How does a binder grip a surface where small nonpolar patches lie among charged side chains? Covering the patches sheds water, but a buried charge or backbone group needs a new partner. The target here is a SnoaL-like domain-containing protein from Actinomycetes, and the binder is a nanobody. All structures and binding effects below are computed, not measured.

Target sequence: MIDERSRKKLILEHSRRMNAADIDGLLELYADEVSFEDPVGSGRRTGRDALRAHFEELAAAGITEIPGEPVAGQDGVHVLVPVTATMDYLPKGPGFAERGWLTAPDAPENSRITCDYVLMMRAGAGGLIQELQMFWGGRTLPSPADPPRPPHRTGGVHGR

Starting nanobody: EVQLQASGGGFVQPGGSLRLSCAASGATFSIYRMGWFRQAPGKEREFVSAIFGASGDAHYYADSVKGRFTISRDNSKNTVYLQMNSLRAEDTATYYCAWGLPKERGSEYSYWGQGTQVTVSS

The predicted pose of the binder on its target:
């Protein structure tokens, strides 16, 4: 059990290290047997090896997380934060599109997505994260590719 | 300094196979994203395939090569491979490998190999 301030610092530190692509440092925040589901509905997985692979894929997508104000639970273990994030459609996007959570873009290798979600963590012994869940808010609109594509990115028939 | 060496190109008849290699040297950090691109004379460079993360489980292929090409990696050699099967005349191009840094936009690649020529002709 760790105090409210420490739990809030922990969930914000996750975003800082994720944004730095510091995967080794990011994993230091987590227990060996961490349980995670990102996003909720995709299937729960366990352990640092699976989590490392997941974070590496997010880093490969160029994820940038902008956390809002965290809220600490009165149970001594939970903390949550709203997050706005951007990342490339690849590599995670095709799996989301297959599930019907996103519409696949015309140029997957040159497209980005924007997500609003709530990140939930449960901290435990030693001040390490034991559970991680990410709840999406139903976002389905990918952002435009950067840099802008002339004449447009959809093959000339449907400019966007 | 990071250097990428692409190799394995050559001449092959239609229907044949080639395996391209891209070896990275001078790097001591994990490769999060590595891609293959190709450019035929007079055409723009086009995306072929990419592999993501150290496990290599996450990958993607352009529609024009899906089902014929397979990307893979060998972490012990810091090398990414592109196995090209059922080659067609349209696959003739200089093939380039590229490496994306962790903090780059995902569509940008900072390091590029010199390229290896693939020629598919009767």
């Amino acid at each position: 059990m760790i105090d409210e301030r420490s739990r809030k610092k922990l969930i914000l530190e996750h975003s800082r290290r994720m944004n730095a692509a510091d995967i080794d440092g990011l994993l230091e925040l987590y227990a060996d047997e961490v349980s995670f589901e990102d996003p909720v509905g995709s299937g729960r997985r366990t352990g640092r090896d699976a989590l490392r692979a997941h974070f590496e894929e997010l880093a490969a997508a160029g994820i940038t997380e902008i956390p809002g104000e965290p809220v600490a639970g009165q149970d001594g273990v939970h903390v949550l934060v709203p997050v706005t994030a951007t990342m490339d459609y690849l590599p995670k996007g095709p799996g989301f599109a297959e599930r019907g959570w996103l519409t696949a873009p015309d140029a997957p290798e040159n497209s980005r997505i924007t997500c609003d979600y709530v990140l939930m963590m449960r901290a435990g012994a030693g001040g390490l994260i034991q559970e991680l869940q990410m709840f999406w808010g139903g976002r389905t609109l990918p952002s435009p590719a950067d840099p802008p594509r002339p004449p447009h990115r959809t093959g000339g028939v449907h400019g966007r | 300094e990071v250097q990428l060496q692409a190799s394995g190109g050559g001449f092959v008849q239609p229907g044949g196979s080639l395996r391209l290699s891209c070896a990275a040297s001078g790097a001591t950090f994990s490769i999060y994203r590595m891609g293959w691109f190709r450019q035929a004379p007079g055409k723009e460079r086009e995306f072929v395939s990419a592999i993501f993360g150290a496990s290599g489980d996450a990958h993607y292929y352009a529609d024009s090569v899906k089902g014929r090409f397979t990307i893979s990696r060998d972490n012990s050699k810091n090398t990414v491979y592109l196995q090209m099967n059922s080659l067609r005349a349209e696959d003739t191009a200089t093939y380039y490998c590229a490496w994306g840094l962790p903090k780059e936009r995902g569509s940008e690649y900072s390091y590029w190999g010199q390229g290896t020529q693939v020629t598919v002709s009767s």

Numbering runs sequentially along each chain, not by an antibody scheme. Swaps are always in the nanobody, and each design is compared with the baseline, the best so far.

What do A58P/G106E do? In CDR2, A58 rests against target E57 and P91, while the backbone of G106 in CDR3 hydrogen-bonds to target D88. The design comes out far behind in the prediction, with no reliable binding position. Glutamate may be repelled by D88, or proline may distort CDR2.

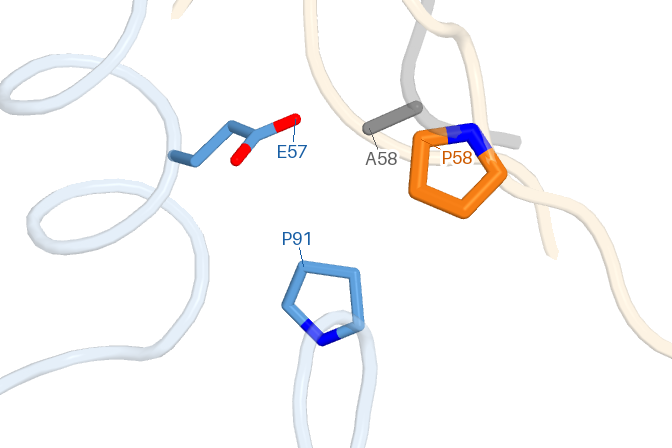
A58P beside target E57 and P91, with the old side chain gray, the new one orange and target residues blue. Only one of the repeated predictions is pictured each time, with dashes for its possible hydrogen bonds; only those that persist from model to model count as bonds in the text.

How about F52W/A54W/S55H/G106Y? F52 lies on target A60, L90 and P91. The A54 backbone bonds to target E56, which S55 grazes, and G106 bonds to target D88. These swaps are predicted to be very damaging. No dependable complex emerges, perhaps because four larger side chains crowd the interface.

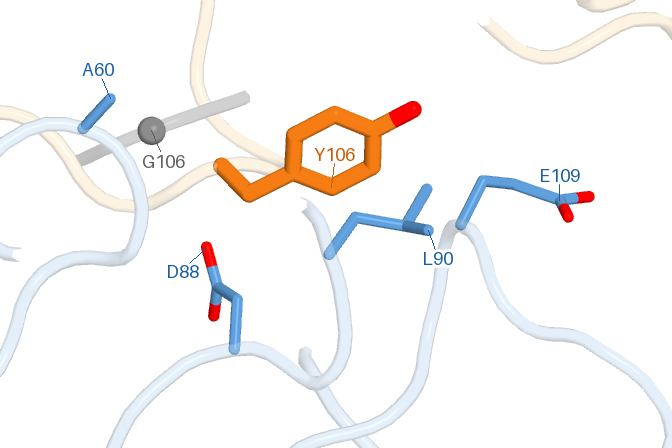
G106Y with target A60, D88, L90 and E109.

What follows from R33Y/S107R? R33 in CDR1 hydrogen-bonds to the backbone of target A60, and S107 brushes target D88, E109 and N110. The pair is predicted to impair binding severely. The model cannot place the nanobody with confidence, so the cause is unclear.

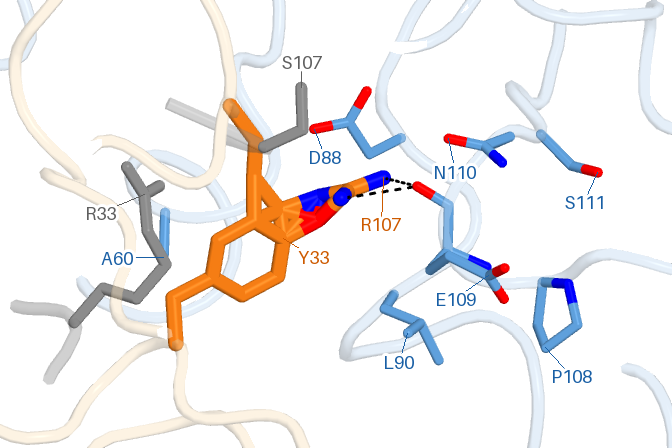
S107R and R33Y near target A60, D88, E109 and N110.

How does Y32F/G53A/A58Y/P102F fare? Y32 covers target I23, E56 and A60, and A58 meets target E57 and P91. G53 just reaches target E56 and A60, as P102 does target A21. This design is predicted to bind much worse and finds no convincing fit. Added bulk at 53, 58 or 102 could be responsible.

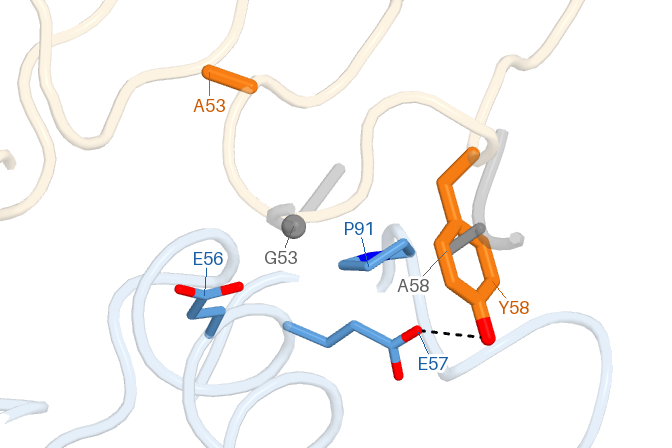
A58Y and G53A with target E56, E57 and P91.

And A54R/L101E? A54 has its backbone bond to target E56, while L101 makes no lasting target contact. The design comes out ahead in the prediction and becomes the baseline. R54 keeps the bond and also lies against E56, where a positive charge may be welcome, though no salt bridge appears. E101 stays clear of the target, but an indirect contribution is possible.

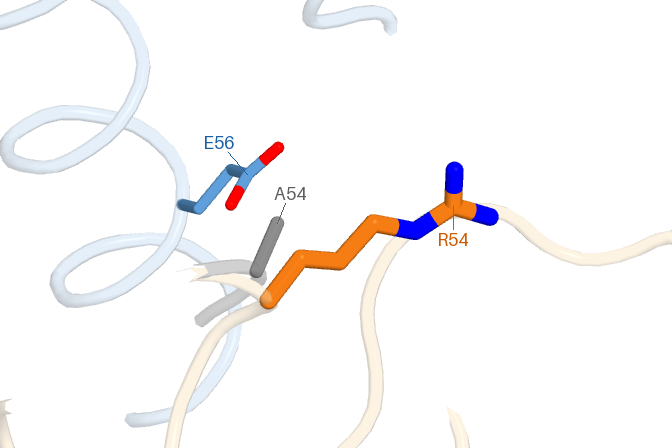
A54R beside target E56.

What happens with R33K/S107P? In this baseline, R33 bonds to the target A60 backbone and forms a salt bridge with target D88, while S107 hydrogen-bonds to target N110. The swaps are predicted to be tolerated, with little change, and the baseline stands. K33 retains only the salt bridge, and P107 trades the hydrogen bond for packing against target D88 and N110. The charge at 33 may matter more than arginine's extra bond.

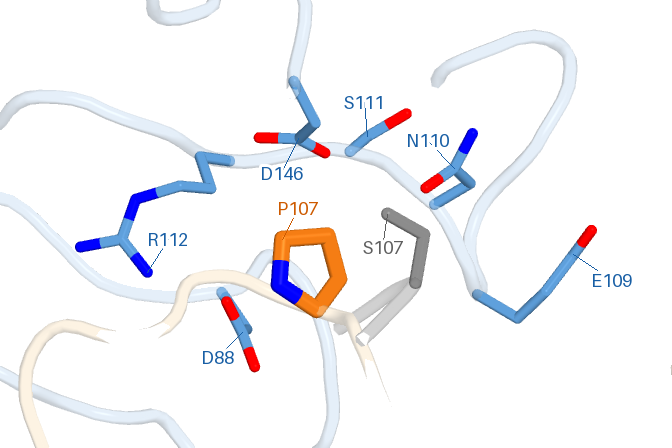
S107P, with the old binder overlaid on the new pose, near target D88, E109 and N110.

What is the effect of I31Y/F52I? I31 has no steady partner on the target, whereas F52 spans target A60, L90 and P91. The design is predicted to bind far more weakly, and its placement is uncertain. Branched isoleucine may cover that patch less well than a flat ring, although Y31 could also interfere.

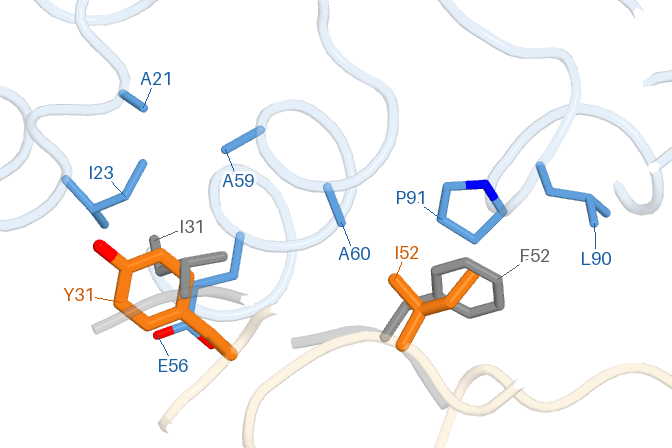
F52I and I31Y near target I23, A60, L90 and P91.

How do F52Y/S55K compare? F52 occupies the same patch, and S55 lightly touches target A53, E56 and E57. This pair comes out far behind in the prediction. The nanobody shifts, with Y52 still on target A60, L90 and P91 and K55 holding no steady contact. A hydroxyl may suit the nonpolar patch poorly, but the contacts do not settle the cause.

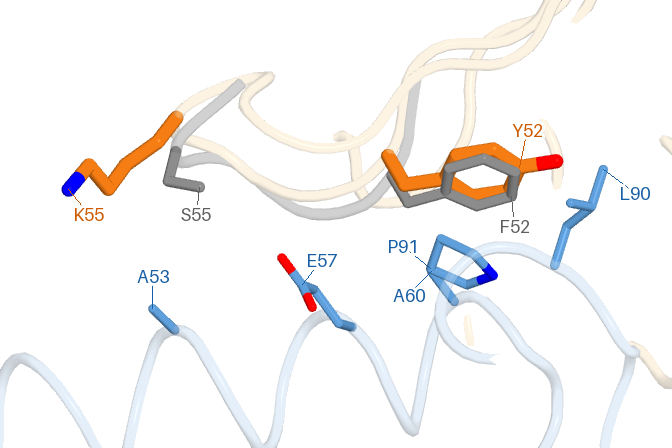
F52Y and S55K with target A53, E57, A60, L90 and P91.

What about Y32F/F52L/S55V/Y109R? F52 sits on its patch, while the other contacts are faint here: Y32 with target A60, S55 with target A53, E56 and E57, and Y109 with target H152. The set is predicted to impair binding greatly, leaving no credible arrangement. Losing the ring at 52 is one possible reason among four changes.

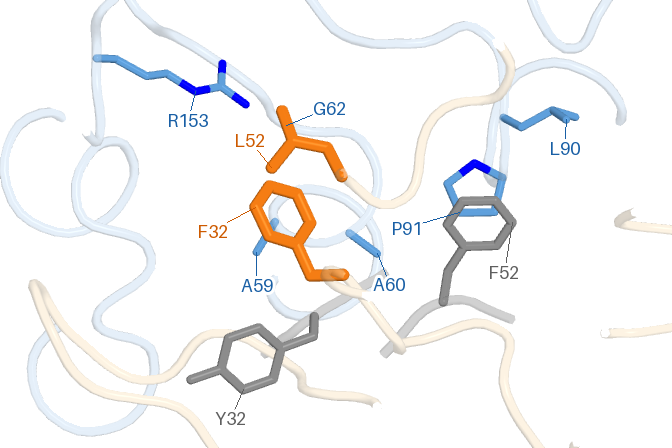
Y32F and F52L near target A59, A60, L90 and P91.

Where do M34R/S107N lead? M34 has no regular target contact, and S107 hydrogen-bonds to target N110. The swaps are predicted to improve binding, and this design is the new baseline. The nanobody repositions, and N107 both packs against N110 and makes a backbone hydrogen bond with it. That closer fit may help, though R34, which stays off the target, could act by reshaping the nanobody.

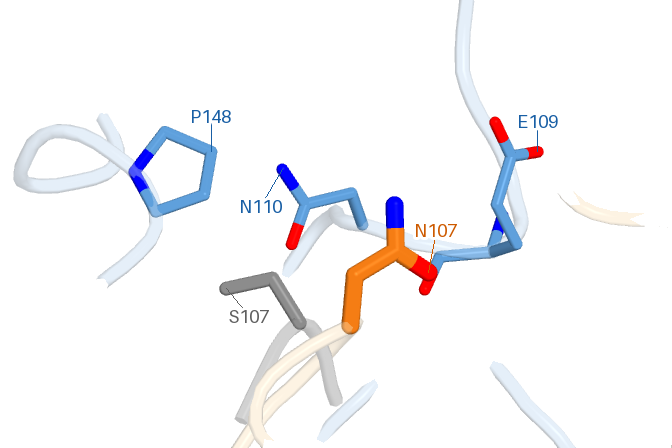
S107N with target E109, N110 and P148.

What comes of R105D/G106Y? R105 presses against target R112 despite their like charges, and G106 makes its backbone bond to target D88. The pair is predicted to be highly damaging, and no trustworthy complex forms. Aspartate should complement R112 in principle, so the trouble may be lost arginine packing or a tyrosine where only glycine fits.

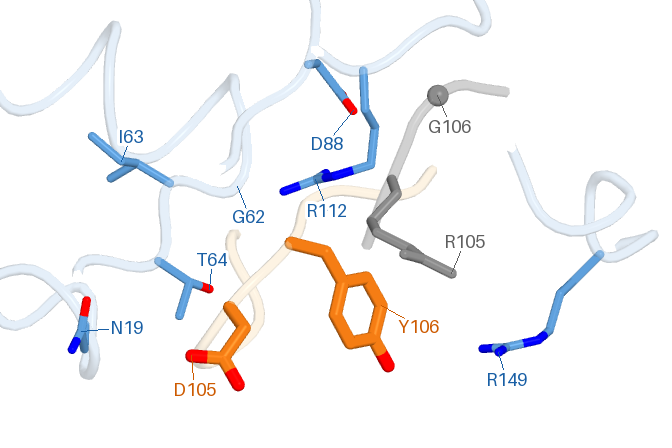
G106Y and R105D, overlaid on the earlier design's pose, near target D88, R112 and R149.

How does the site respond to Y32R/S55P? Y32 now covers target I23, E56, A59 and A60, and S55 skims target A53 and E56. The design is predicted to bind worse. In a shifted complex, R32 bonds to the target A21 backbone and still meets target A59 and A60, but leaves target I23. Both R32 and R54 form salt bridges with target E56, P55 packs against it, and N107 reaches target E109. Exposed ion pairs may not repay the loss of aromatic packing, or proline may strain the loop.

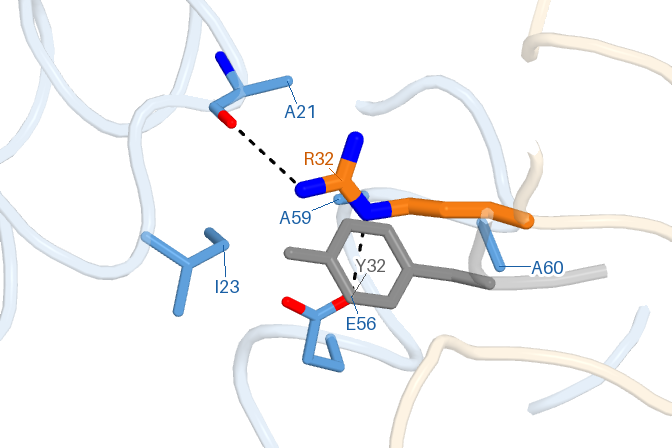
Y32R with target A21, I23, E56, A59 and A60.

What do F52L/A58P/E108K/Y109D bring? F52 lies on target A60, L90 and P91, and A58 on target E57 and P91. Neither E108 nor Y109 holds a target contact. The prediction puts this design far behind, without a reliable docking position. Both CDR2 swaps disturb residues that meet target P91, a plausible but unisolated cause.

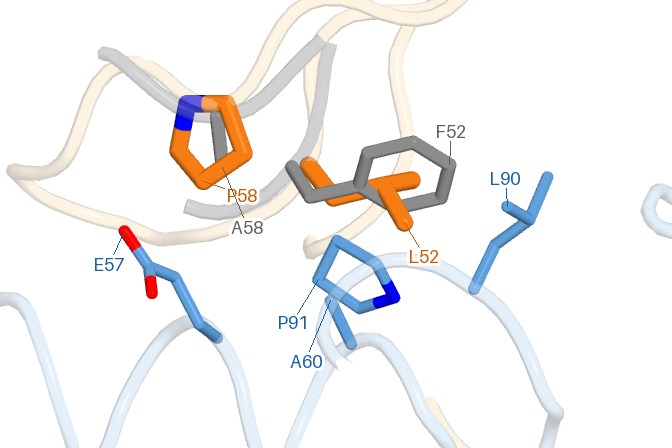
F52L and A58P, overlaid on the earlier design's pose, with target E57, A60, L90 and P91.

What changes with Y32N/R54P? Y32 covers its four target residues, and R54 lies against target E56 and bonds to it through the backbone. The design is predicted to bind much more weakly. The nanobody moves, and N32 reaches only target A60. P54 touches E56 but has no backbone NH to donate, and S55 bonds to E56 instead. That exchange apparently cannot offset the lost contacts.

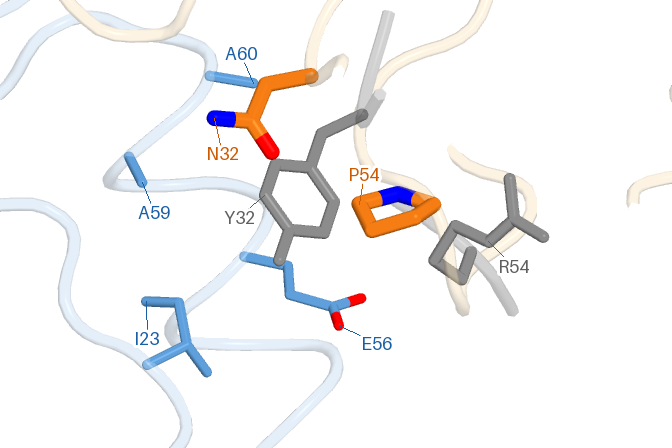
Y32N and R54P with target I23, E56, A59 and A60.

How do I31T/R33K/R54L/E108N perform? I31 and E108 have no steady target contacts, R33 pairs with target D88, and R54 packs on and bonds to target E56. Together they are predicted to be advantageous, and all are kept. N108 hydrogen-bonds to the backbone of target P147 and R149 and packs against target P148. K33 keeps the salt bridge, L54 keeps the backbone bond, and T31 remains off the target.

As the nanobody shifts, S55 gains hydrogen bonds to target E56, E104 pairs with target R149, and A58 loses target P91. The added hold on the target loop around P148 may explain the gain, though no single swap can be credited.

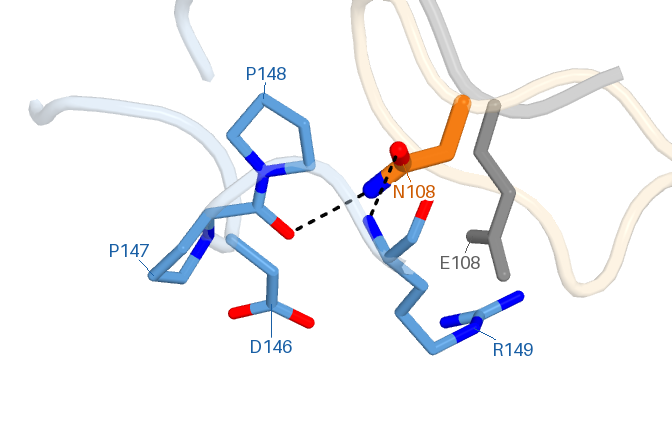
E108N with target D146, P147, P148 and R149.

Which design is best overall? This last one carries I31T/R33K/M34R/A54L/L101E/S107N/E108N relative to the start. It is predicted to bind far better than the starting nanobody, with a confidently modelled interface.

Final nanobody: EVQLQASGGGFVQPGGSLRLSCAASGATFSTYKRGWFRQAPGKEREFVSAIFGLSGDAHYYADSVKGRFTISRDNSKNTVYLQMNSLRAEDTATYYCAWGEPKERGNNYSYWGQGTQVTVSS

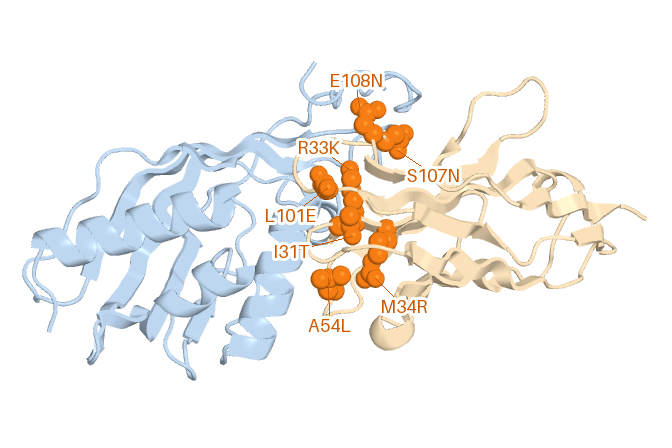
The whole final complex, with the target pale blue, the binder pale orange and side chains that differ from the start as orange spheres.

What does this target want from a binder? The predictions favor aromatic cover for its nonpolar patches: binder Y32 over target I23, A59 and A60, and binder F52 over target A60, L90 and P91. Framework F47 and Y60, never varied, add packing on target E109 and on target L90, P94 and P108, respectively.

Around these, they favor polar partners. Target D88 takes lysine or arginine at binder position 33 and the backbone of G106. Target E56 takes binder S55 and the backbone at 54, where alanine, arginine and leucine all serve. Binder asparagines at 107 and 108 engage target N110 and the P147 to R149 backbone, while binder E104 pairs with target R149.

The predictions argue against replacing binder Y32, F52 or G106, enlarging A58, or putting proline at 54, 55 or 58. Every such design is predicted to bind worse, although each carries other swaps, so these cautions rest on patterns rather than isolated effects.